Mutating an antibody Fv against YjbR

The target is the YjbR protein from Nocardiaceae, possibly a single domain of it: MAKYKEVLEYGTKQYADVFSLLAANGFQASFTQTGGMCAAIELCIDEERFALITEDDGPLEWERFEHHGWAVGVYNKADTSDAVILETVPDASPTALVTLLVSVRTLLAQTQSG

The starting antibody Fv, numbered sequentially along each chain, is: VH: QVQLQESGPGLVKPSETLSLTCTVSGFSGKVKGWHWVRQAPGKGLEWLGVIMPLDYTQYNTPFTSRLTISVDTSKNQFSLKLSSVTAADTAVYYCARDRRGRLSHWGQGTLVTVSS VL: EIVLTQSPDFQSVTPKEKVTITCRASQSINKYLHWYQQKPDQSPKLLIKHATTLESGIPSRFSGSGSGTDFTLTINSLEAEDAATYYCQQNKEVPITFGQGTKLEIK

Structure prediction before any mutation:
């Protein structure tokens, strides 16, 4: 229990630059483990949905310097079996992530009007 | 290049503890995640567990009471202890490096036989 | 626990043929699926990571596809050295699990 919390704190520190940028852009984020060796940055979307930020080809790298690309997947809390929206970019920069999140927000608005 | 080498006794008596060490070379002292996987003769691969940064461990369910994985960062080694072994624990044991939940680098494996 | 079921269990193939191996997960695992090749008396070698991404140094005749529950490994033009057992592996959840294996033999 205590060691699990420390592992999450380690991951948070590895991505401190990303968390600072996300906060500056109005996102509420935390480092999480989604099961097994699957690290991710979790975002609150609303009461029914959340997003996971990962590498573009799988779980987030535990070491910041090994990070190479972004994916944002949006999930329903009621059924997390598949992402309802999944967007990726091979650009590792934190600004590419923010651009990707704006794209995801636009897609979410489109699915609401349906 | 990261290289992994398993070592330990090739023969263990039933009811005793199987003990293996994996030595990691070509790696500058940053311990990531390290897996143990086994393969019974003629059978498939079975994941045993992983040790992650800050000595956080996750074990496969059948092994939670018998398995201990530990790391010694000063020696670039991690180890496996499996207590109360039976003939069913006879297998080739592999150590492997984690990369985001996939096993990117494997040792050559070491056969451990459990026999009287 | 997530069960991975591979098809076929074995296949005898002619060089230059296209070979397809499937892996089905008992529940959605997104793209948290990897493929390994194990030649006789060798340790497994990572081929495909995250369902579709070819590992560095792996020949381009290998490809992966799929997401969710249904995944495919394809060898476009089989070479003699591709005779091996192939495993899929998931890391969506602990315990990490492997498929039962698919053995390819050369005719």
């Amino acid at each position: 229990m205590a060691k699990y919390k420390e592992v999450l704190e380690y991951g948070t520190k590895q991505y401190a630059d990303v968390f600072s940028l996300l906060a500056a852009n109005g996102f509420q984020a935390s480092f999480t483990q989604t099961g097994g060796m699957c690290a991710a940055i979790e975002l609150c979307i609303d009461e029914e949905r959340f997003a996971l930020i990962t590498e573009d080809d799988g779980p987030l790298e535990w070491e910041r310097f090994e990070h190479h690309g972004w994916a944002v997947g949006v999930y329903n809390k009621a059924d997390t079996s598949d992402a309802v929206i999944l967007e990726t970019v091979p650009d590792a920069s934190p600004t590419a992530l923010v651009t990707l999140l704006v794209s995801v927000r636009t897609l979410l608005a489109q699915t609401q009007s349906g | 290049q990261v290289q992994l080498q398993e070592s330990g006794p090739g023969l263990v008596k039933p009811s005793e503890t199987l003990s293996l060490t994996c030595t990691v070379s070509g790696f500058s002292g940053k311990v990531k995640g390290w897996h143990w996987v086994r393969q019974a003769p003629g059978k498939g691969l079975e994941w045993l567990g992983v040790i992650m940064p800050l000595d956080y461990t996750q074990y496969n369910t059948p092994f939670t009471s018998r398995l201990t994985i530990s790391v010694d960062t000063s020696k670039n080694q991690f180890s496996l202890k499996l207590s109360s072994v039976t003939a069913a624990d006879t297998a080739v044991y592999y150590c492997a490096r984690d990369r985001r939940g996939r096993l990117s680098h494997w040792g050559q494996g070491t056969l451990v036989t459990v026999s009287s | 626990e997530i069960v991975l079921t591979q098809s076929p269990d074995f296949q005898s193939v002619t060089p230059k043929e296209k070979v397809t191996i499937t892996c089905r997960a008992s529940q959605s695992i997104n793209k948290y699926l990897h493929w390994y090749q194990q030649k006789p008396d060798q340790s497994p070698k990572l081929l495909i990571k995250h369902a579709t991404t070819l590992e560095s140094g792996i020949p381009s005749r290998f490809s992966g596809s799929g997401s969710g529950t249904d995944f495919t490994l394809t060898i476009n033009s089989l070479e003699a050295e591709d005779a091996a057992t192939y495993y899929c592996q998931q890391n969506k959840e602990v315990p990490i699990t492997f498929g039962q294996g698919t053995k390819l033999e050369i005719k």

All structures and binding outcomes here are computed predictions, not measurements.

Q: In round 1, should heavy-chain Y56R bind worse than the starting design, our first incumbent?

A: Yes, it is predicted to bind worse. Heavy-chain Tyr56, in CDR-H2, rests against target Lys3, Tyr4 and Val7. The mutant cannot be placed reliably on the target, but an aromatic ring plausibly suits this patch better than a flexible cation beside a lysine.

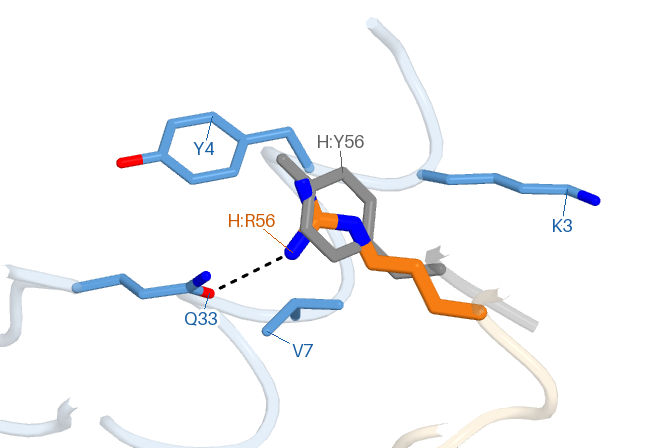
Heavy-chain Y56R, with the old side chain gray, the new one orange, and target Lys3, Tyr4, Val7 and Gln33 blue. In every panel, a dashed line is a polar contact in that particular model; only those that persist from model to model count as bonds in the text.

Q: In round 2, would heavy-chain D98S + light-chain E93A strengthen the grip?

A: No, the modelled grip weakens. Heavy-chain Asp98 in CDR-H3 lies against target Met37, and light-chain Glu93 in CDR-L3 grazes target Gly35 and Gly36. Shortening both may remove useful contact, but the mutant's placement is uncertain and neither mutation can be blamed alone.

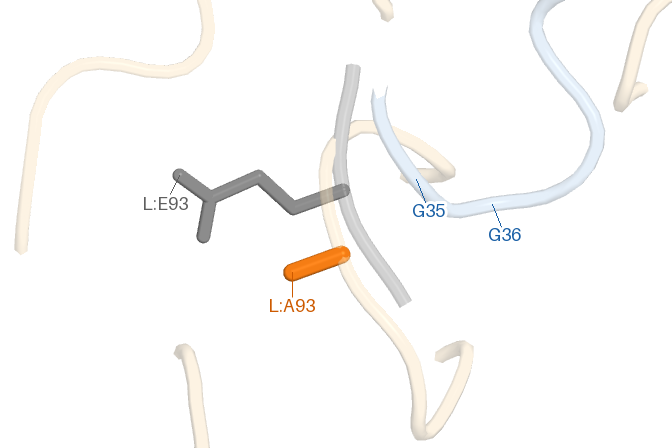
Light-chain E93A beside target Gly35 and Gly36.

Q: In round 3, would heavy-chain R100Y + light-chain S28L bind more weakly or more strongly?

A: More weakly, the prediction says. Heavy-chain Arg100 in CDR-H3 forms salt bridges with target Asp57 and Glu61, while light-chain Ser28 in CDR-L1 hydrogen-bonds to the backbone of target Ser81. No dependable mutant complex emerges; the lost charge, the lost serine hydroxyl or both could be responsible.

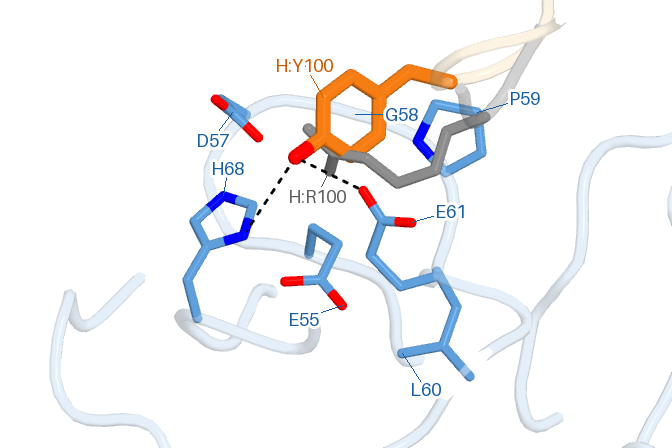
Heavy-chain R100Y among target Glu55, Asp57, Pro59, Glu61 and His68.

Q: In round 4, does heavy-chain K30V + light-chain V94Y compromise binding?

A: Yes, predicted binding suffers. Heavy-chain Lys30 in CDR-H1 only brushes target Phe65, as light-chain Val94 in CDR-L3 does target Gly35 and Gly36. These faint contacts do not explain the loss, and the mutant has no trustworthy pose.

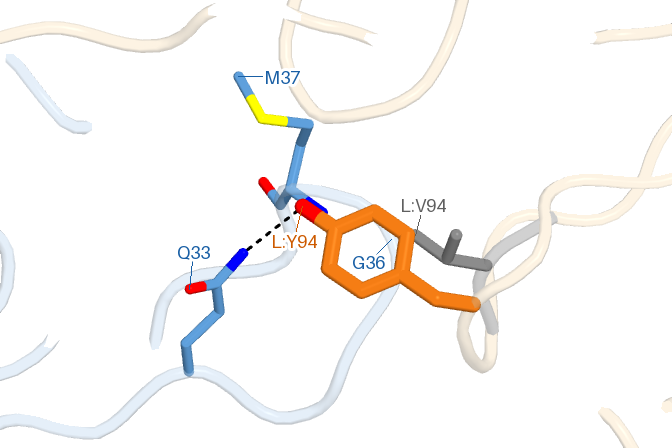
Light-chain V94Y near target Gln33, Gly36 and Met37.

Q: In round 5, should light-chain I96W bind worse than the incumbent?

A: No, it is predicted to bind far better, and it becomes the incumbent. Light-chain Ile96 in CDR-L3 hardly reaches target Met37, whereas tryptophan hydrogen-bonds to the backbone of target Gly36. Its longer reach and ring NH, which isoleucine lacks, probably account for the gain. Other contacts shift too, with heavy-chain Leu54 and Tyr56 meeting target Ala2 and heavy-chain Arg100 leaving target Pro59.

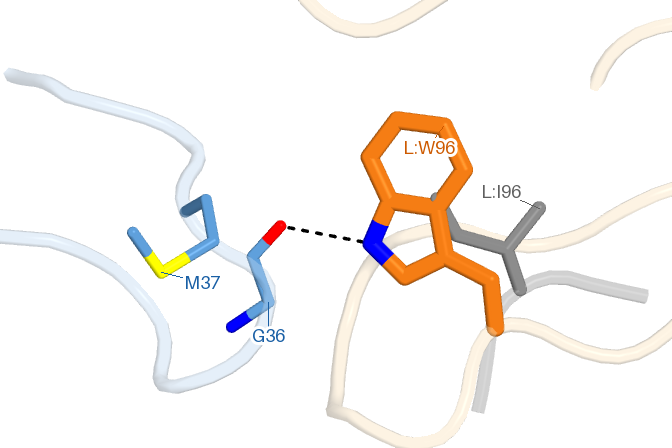
Light-chain I96W beside target Gly36 and Met37.

Q: In round 6, would heavy-chain Q58V strengthen the grip?

A: Yes, the computed grip strengthens, and the mutation is kept. Heavy-chain Gln58 in CDR-H2 only skims target Met37, while valine settles against it. A compact nonpolar side chain is probably a better partner for methionine than a polar amide. Heavy-chain Arg99 also gains a salt bridge with target Glu66.

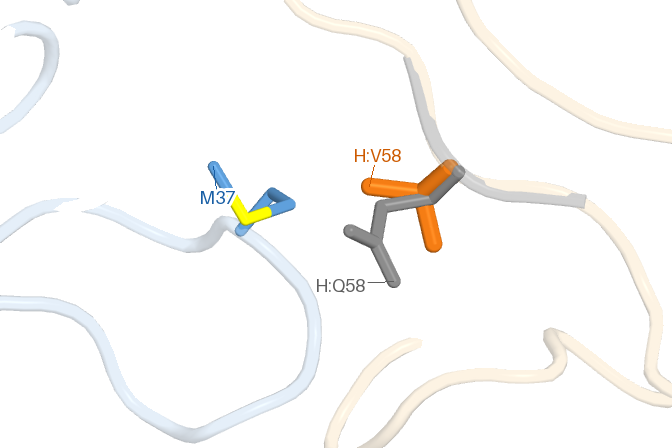
Heavy-chain Q58V beside target Met37.

Q: In round 7, would heavy-chain S28T bind more weakly or more strongly?

A: Probably neither; the predictions are roughly equal, and the incumbent stays. Neither serine nor threonine at this CDR-H1 position keeps a lasting contact with the target. Heavy-chain Val58 slips off target Met37 without evident cost.

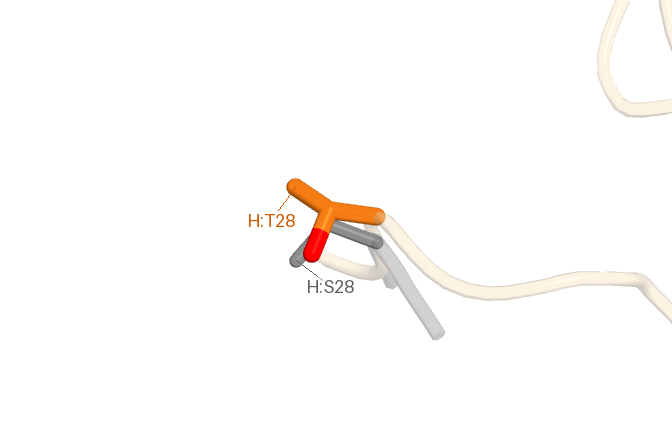
Heavy-chain S28T, with no target residue close enough to draw.

Q: In round 8, does heavy-chain K30M + light-chain K92R compromise binding?

A: No, it is a predicted improvement, and both mutations carry forward. In CDR-L3, light-chain Lys92 hydrogen-bonds to target Thr34 through its own backbone. Arginine instead uses its side chain to reach that residue's backbone, and keeps the backbone bond with target Gly36. Heavy-chain Met30 gives up the lysine's faint contacts with target Tyr10 and Glu63, while neighbouring heavy-chain Val31 meets that glutamate. Either mutation could supply the gain.

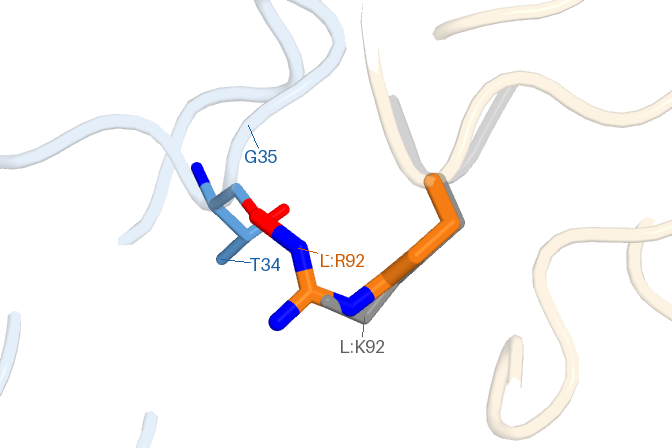
Light-chain K92R beside target Thr34 and Gly35.

Q: In round 9, should heavy-chain S28T, now made on the new incumbent, bind worse?

A: Yes, this time it is expected to bind worse, and it is dropped. The position still has no stable target contact. A backbone hydrogen bond between light-chain Val94 and target Gly35 disappears, but the contacts do not show why.

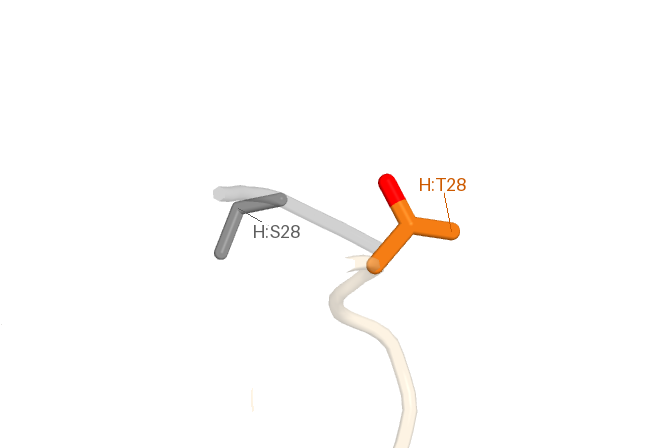
Heavy-chain S28T, with the old binder laid onto the new pose and no target residue close enough to draw.

Q: In round 10, would heavy-chain M30K + light-chain Y32K strengthen the grip?

A: No, the modelled grip weakens, so the incumbent stands. Light-chain Tyr32 in CDR-L1 hydrogen-bonds to target Thr34 and lies against target Cys38 and Pro59; lysine keeps only the bond. Heavy-chain position 30 holds no steady contact either way, though heavy-chain Lys32 loses its salt bridge with target Glu66. The missing ring is a plausible cause, but this pair does not isolate it.

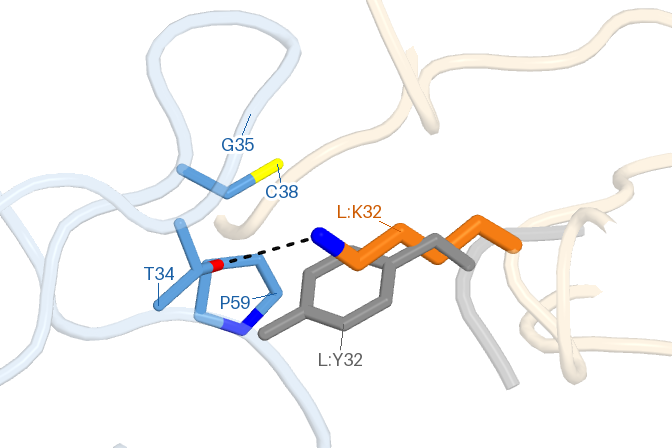
Light-chain Y32K among target Thr34, Gly35, Cys38 and Pro59.

Q: In round 11, would light-chain N91Y bind more weakly or more strongly?

A: More weakly, by prediction, and it is not kept. Light-chain Asn91 in CDR-L3 touches target Cys38. Tyrosine also reaches target Pro59, but light-chain Tyr32 loses that same contact, suggesting that the larger residue crowds a useful neighbour.

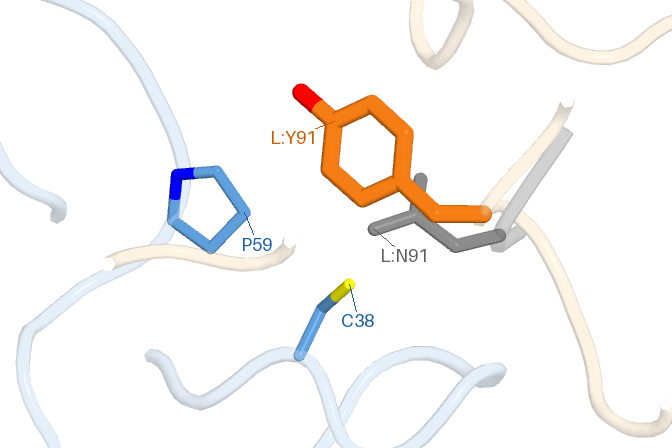
Light-chain N91Y beside target Cys38 and Pro59.

Q: In round 12, does light-chain Y32K alone compromise binding?

A: Yes, computed binding falls, and the tyrosine stays. Lysine retains the bond to target Thr34 and here touches target Cys38, but again misses target Pro59. Aromatic rings stack well on proline, so that loss probably matters in both lysine variants.

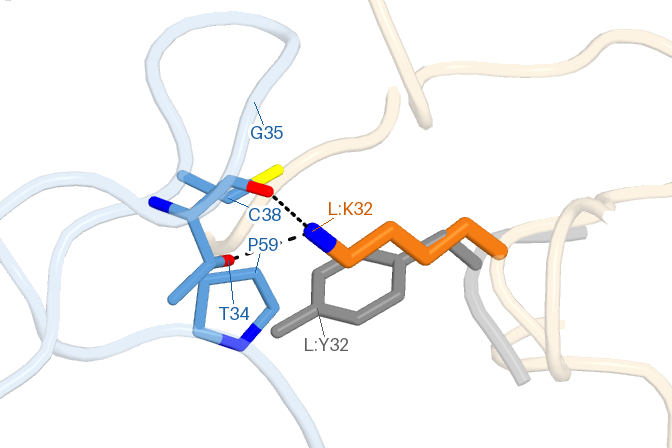
Light-chain Y32K with target Thr34, Gly35, Cys38 and Pro59.

Q: In round 13, should heavy-chain R100E bind worse than the incumbent?

A: Yes, it is predicted to bind far worse, and it is discarded. Arginine's salt bridges give way to a negative charge close to target Glu55, Asp57 and Glu61. Heavy-chain Arg102 also loses its bridge with target Asp57. Packing and the hydrogen bond to target His68 survive, which points to charge as the cause.

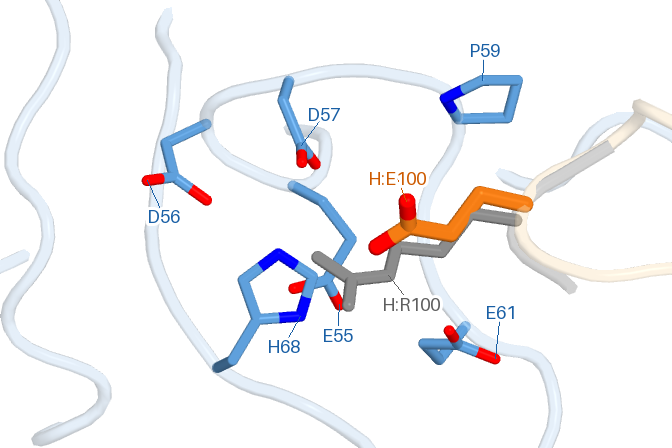
Heavy-chain R100E among target Glu55, Asp57, Glu61 and His68.

Q: In round 14, would heavy-chain R100K + light-chain N91D strengthen the grip?

A: No, the predicted grip is far weaker, and neither mutation is kept. Heavy-chain Lys100 bridges to target Glu55 and Asp57, but lacks arginine's bridge to target Glu61 and bond to target His68. Light-chain Asp91 still touches target Cys38, while adding negative charge near an acidic surface. Lysine's smaller bonding group, the new acid or both may be at fault.

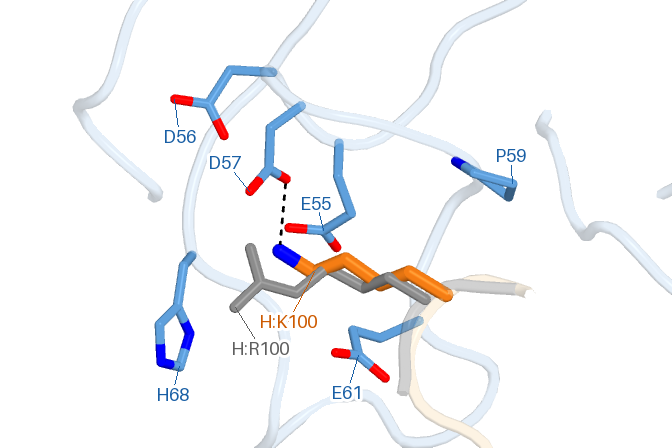
Heavy-chain R100K among target Glu55, Asp57, Glu61 and His68.

Q: In round 15, would light-chain R92T bind more weakly or more strongly?

A: Weaker binding is expected, so arginine stays. Threonine preserves the backbone bond with target Gly36 but loses the side-chain bond to the backbone of target Thr34, probably because it is too short. Light-chain Asn91 and Val94 also each lose a target contact.

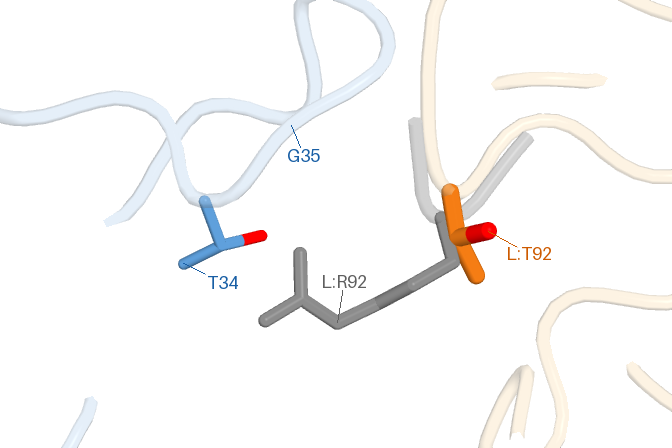
Light-chain R92T beside target Thr34 and Gly35.

The best design overall is the incumbent from round 8, carrying heavy-chain K30M+Q58V and light-chain K92R+I96W. Its interface is modelled with confidence, and it is predicted to bind far better than the start.

Its sequence is: VH: QVQLQESGPGLVKPSETLSLTCTVSGFSGMVKGWHWVRQAPGKGLEWLGVIMPLDYTVYNTPFTSRLTISVDTSKNQFSLKLSSVTAADTAVYYCARDRRGRLSHWGQGTLVTVSS VL: EIVLTQSPDFQSVTPKEKVTITCRASQSINKYLHWYQQKPDQSPKLLIKHATTLESGIPSRFSGSGSGTDFTLTINSLEAEDAATYYCQQNREVPWTFGQGTKLEIK

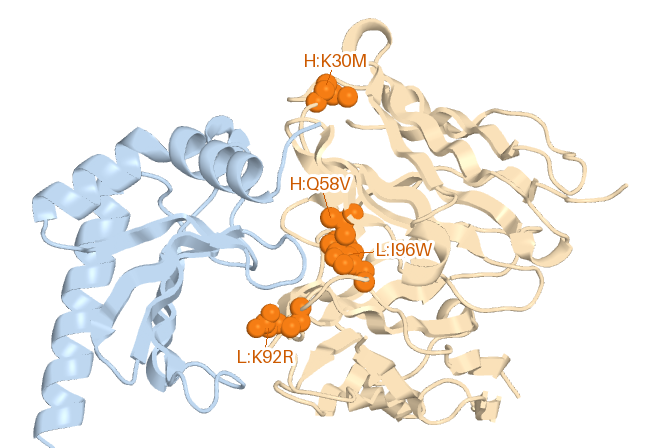
The final complex, with the target pale blue, the binder pale orange and side chains that differ from the start as orange spheres.

The predictions favor positive charge facing the target's acidic residues. Heavy-chain Arg100 sits among target Glu55, Asp57 and Glu61, supported by heavy-chain Arg99 and Arg102 and light-chain Lys49, while heavy-chain Lys32 and Arg97 pair with target Glu66. Along the target loop from Thr34 to Gly36, they favor hydrogen-bond donors long enough to reach the backbone, namely light-chain Trp96 and Arg92.

For packing, they favor a small nonpolar heavy-chain Val58 at target Met37, an aromatic light-chain Tyr32 at target Cys38 and Pro59, and an aromatic heavy-chain Tyr56 at target Lys3, Tyr4 and Val7. They disfavor trading those rings for flexible cations, enlarging light-chain Asn91 to tyrosine, shortening light-chain Arg92 and, especially, placing an acid at heavy-chain position 100.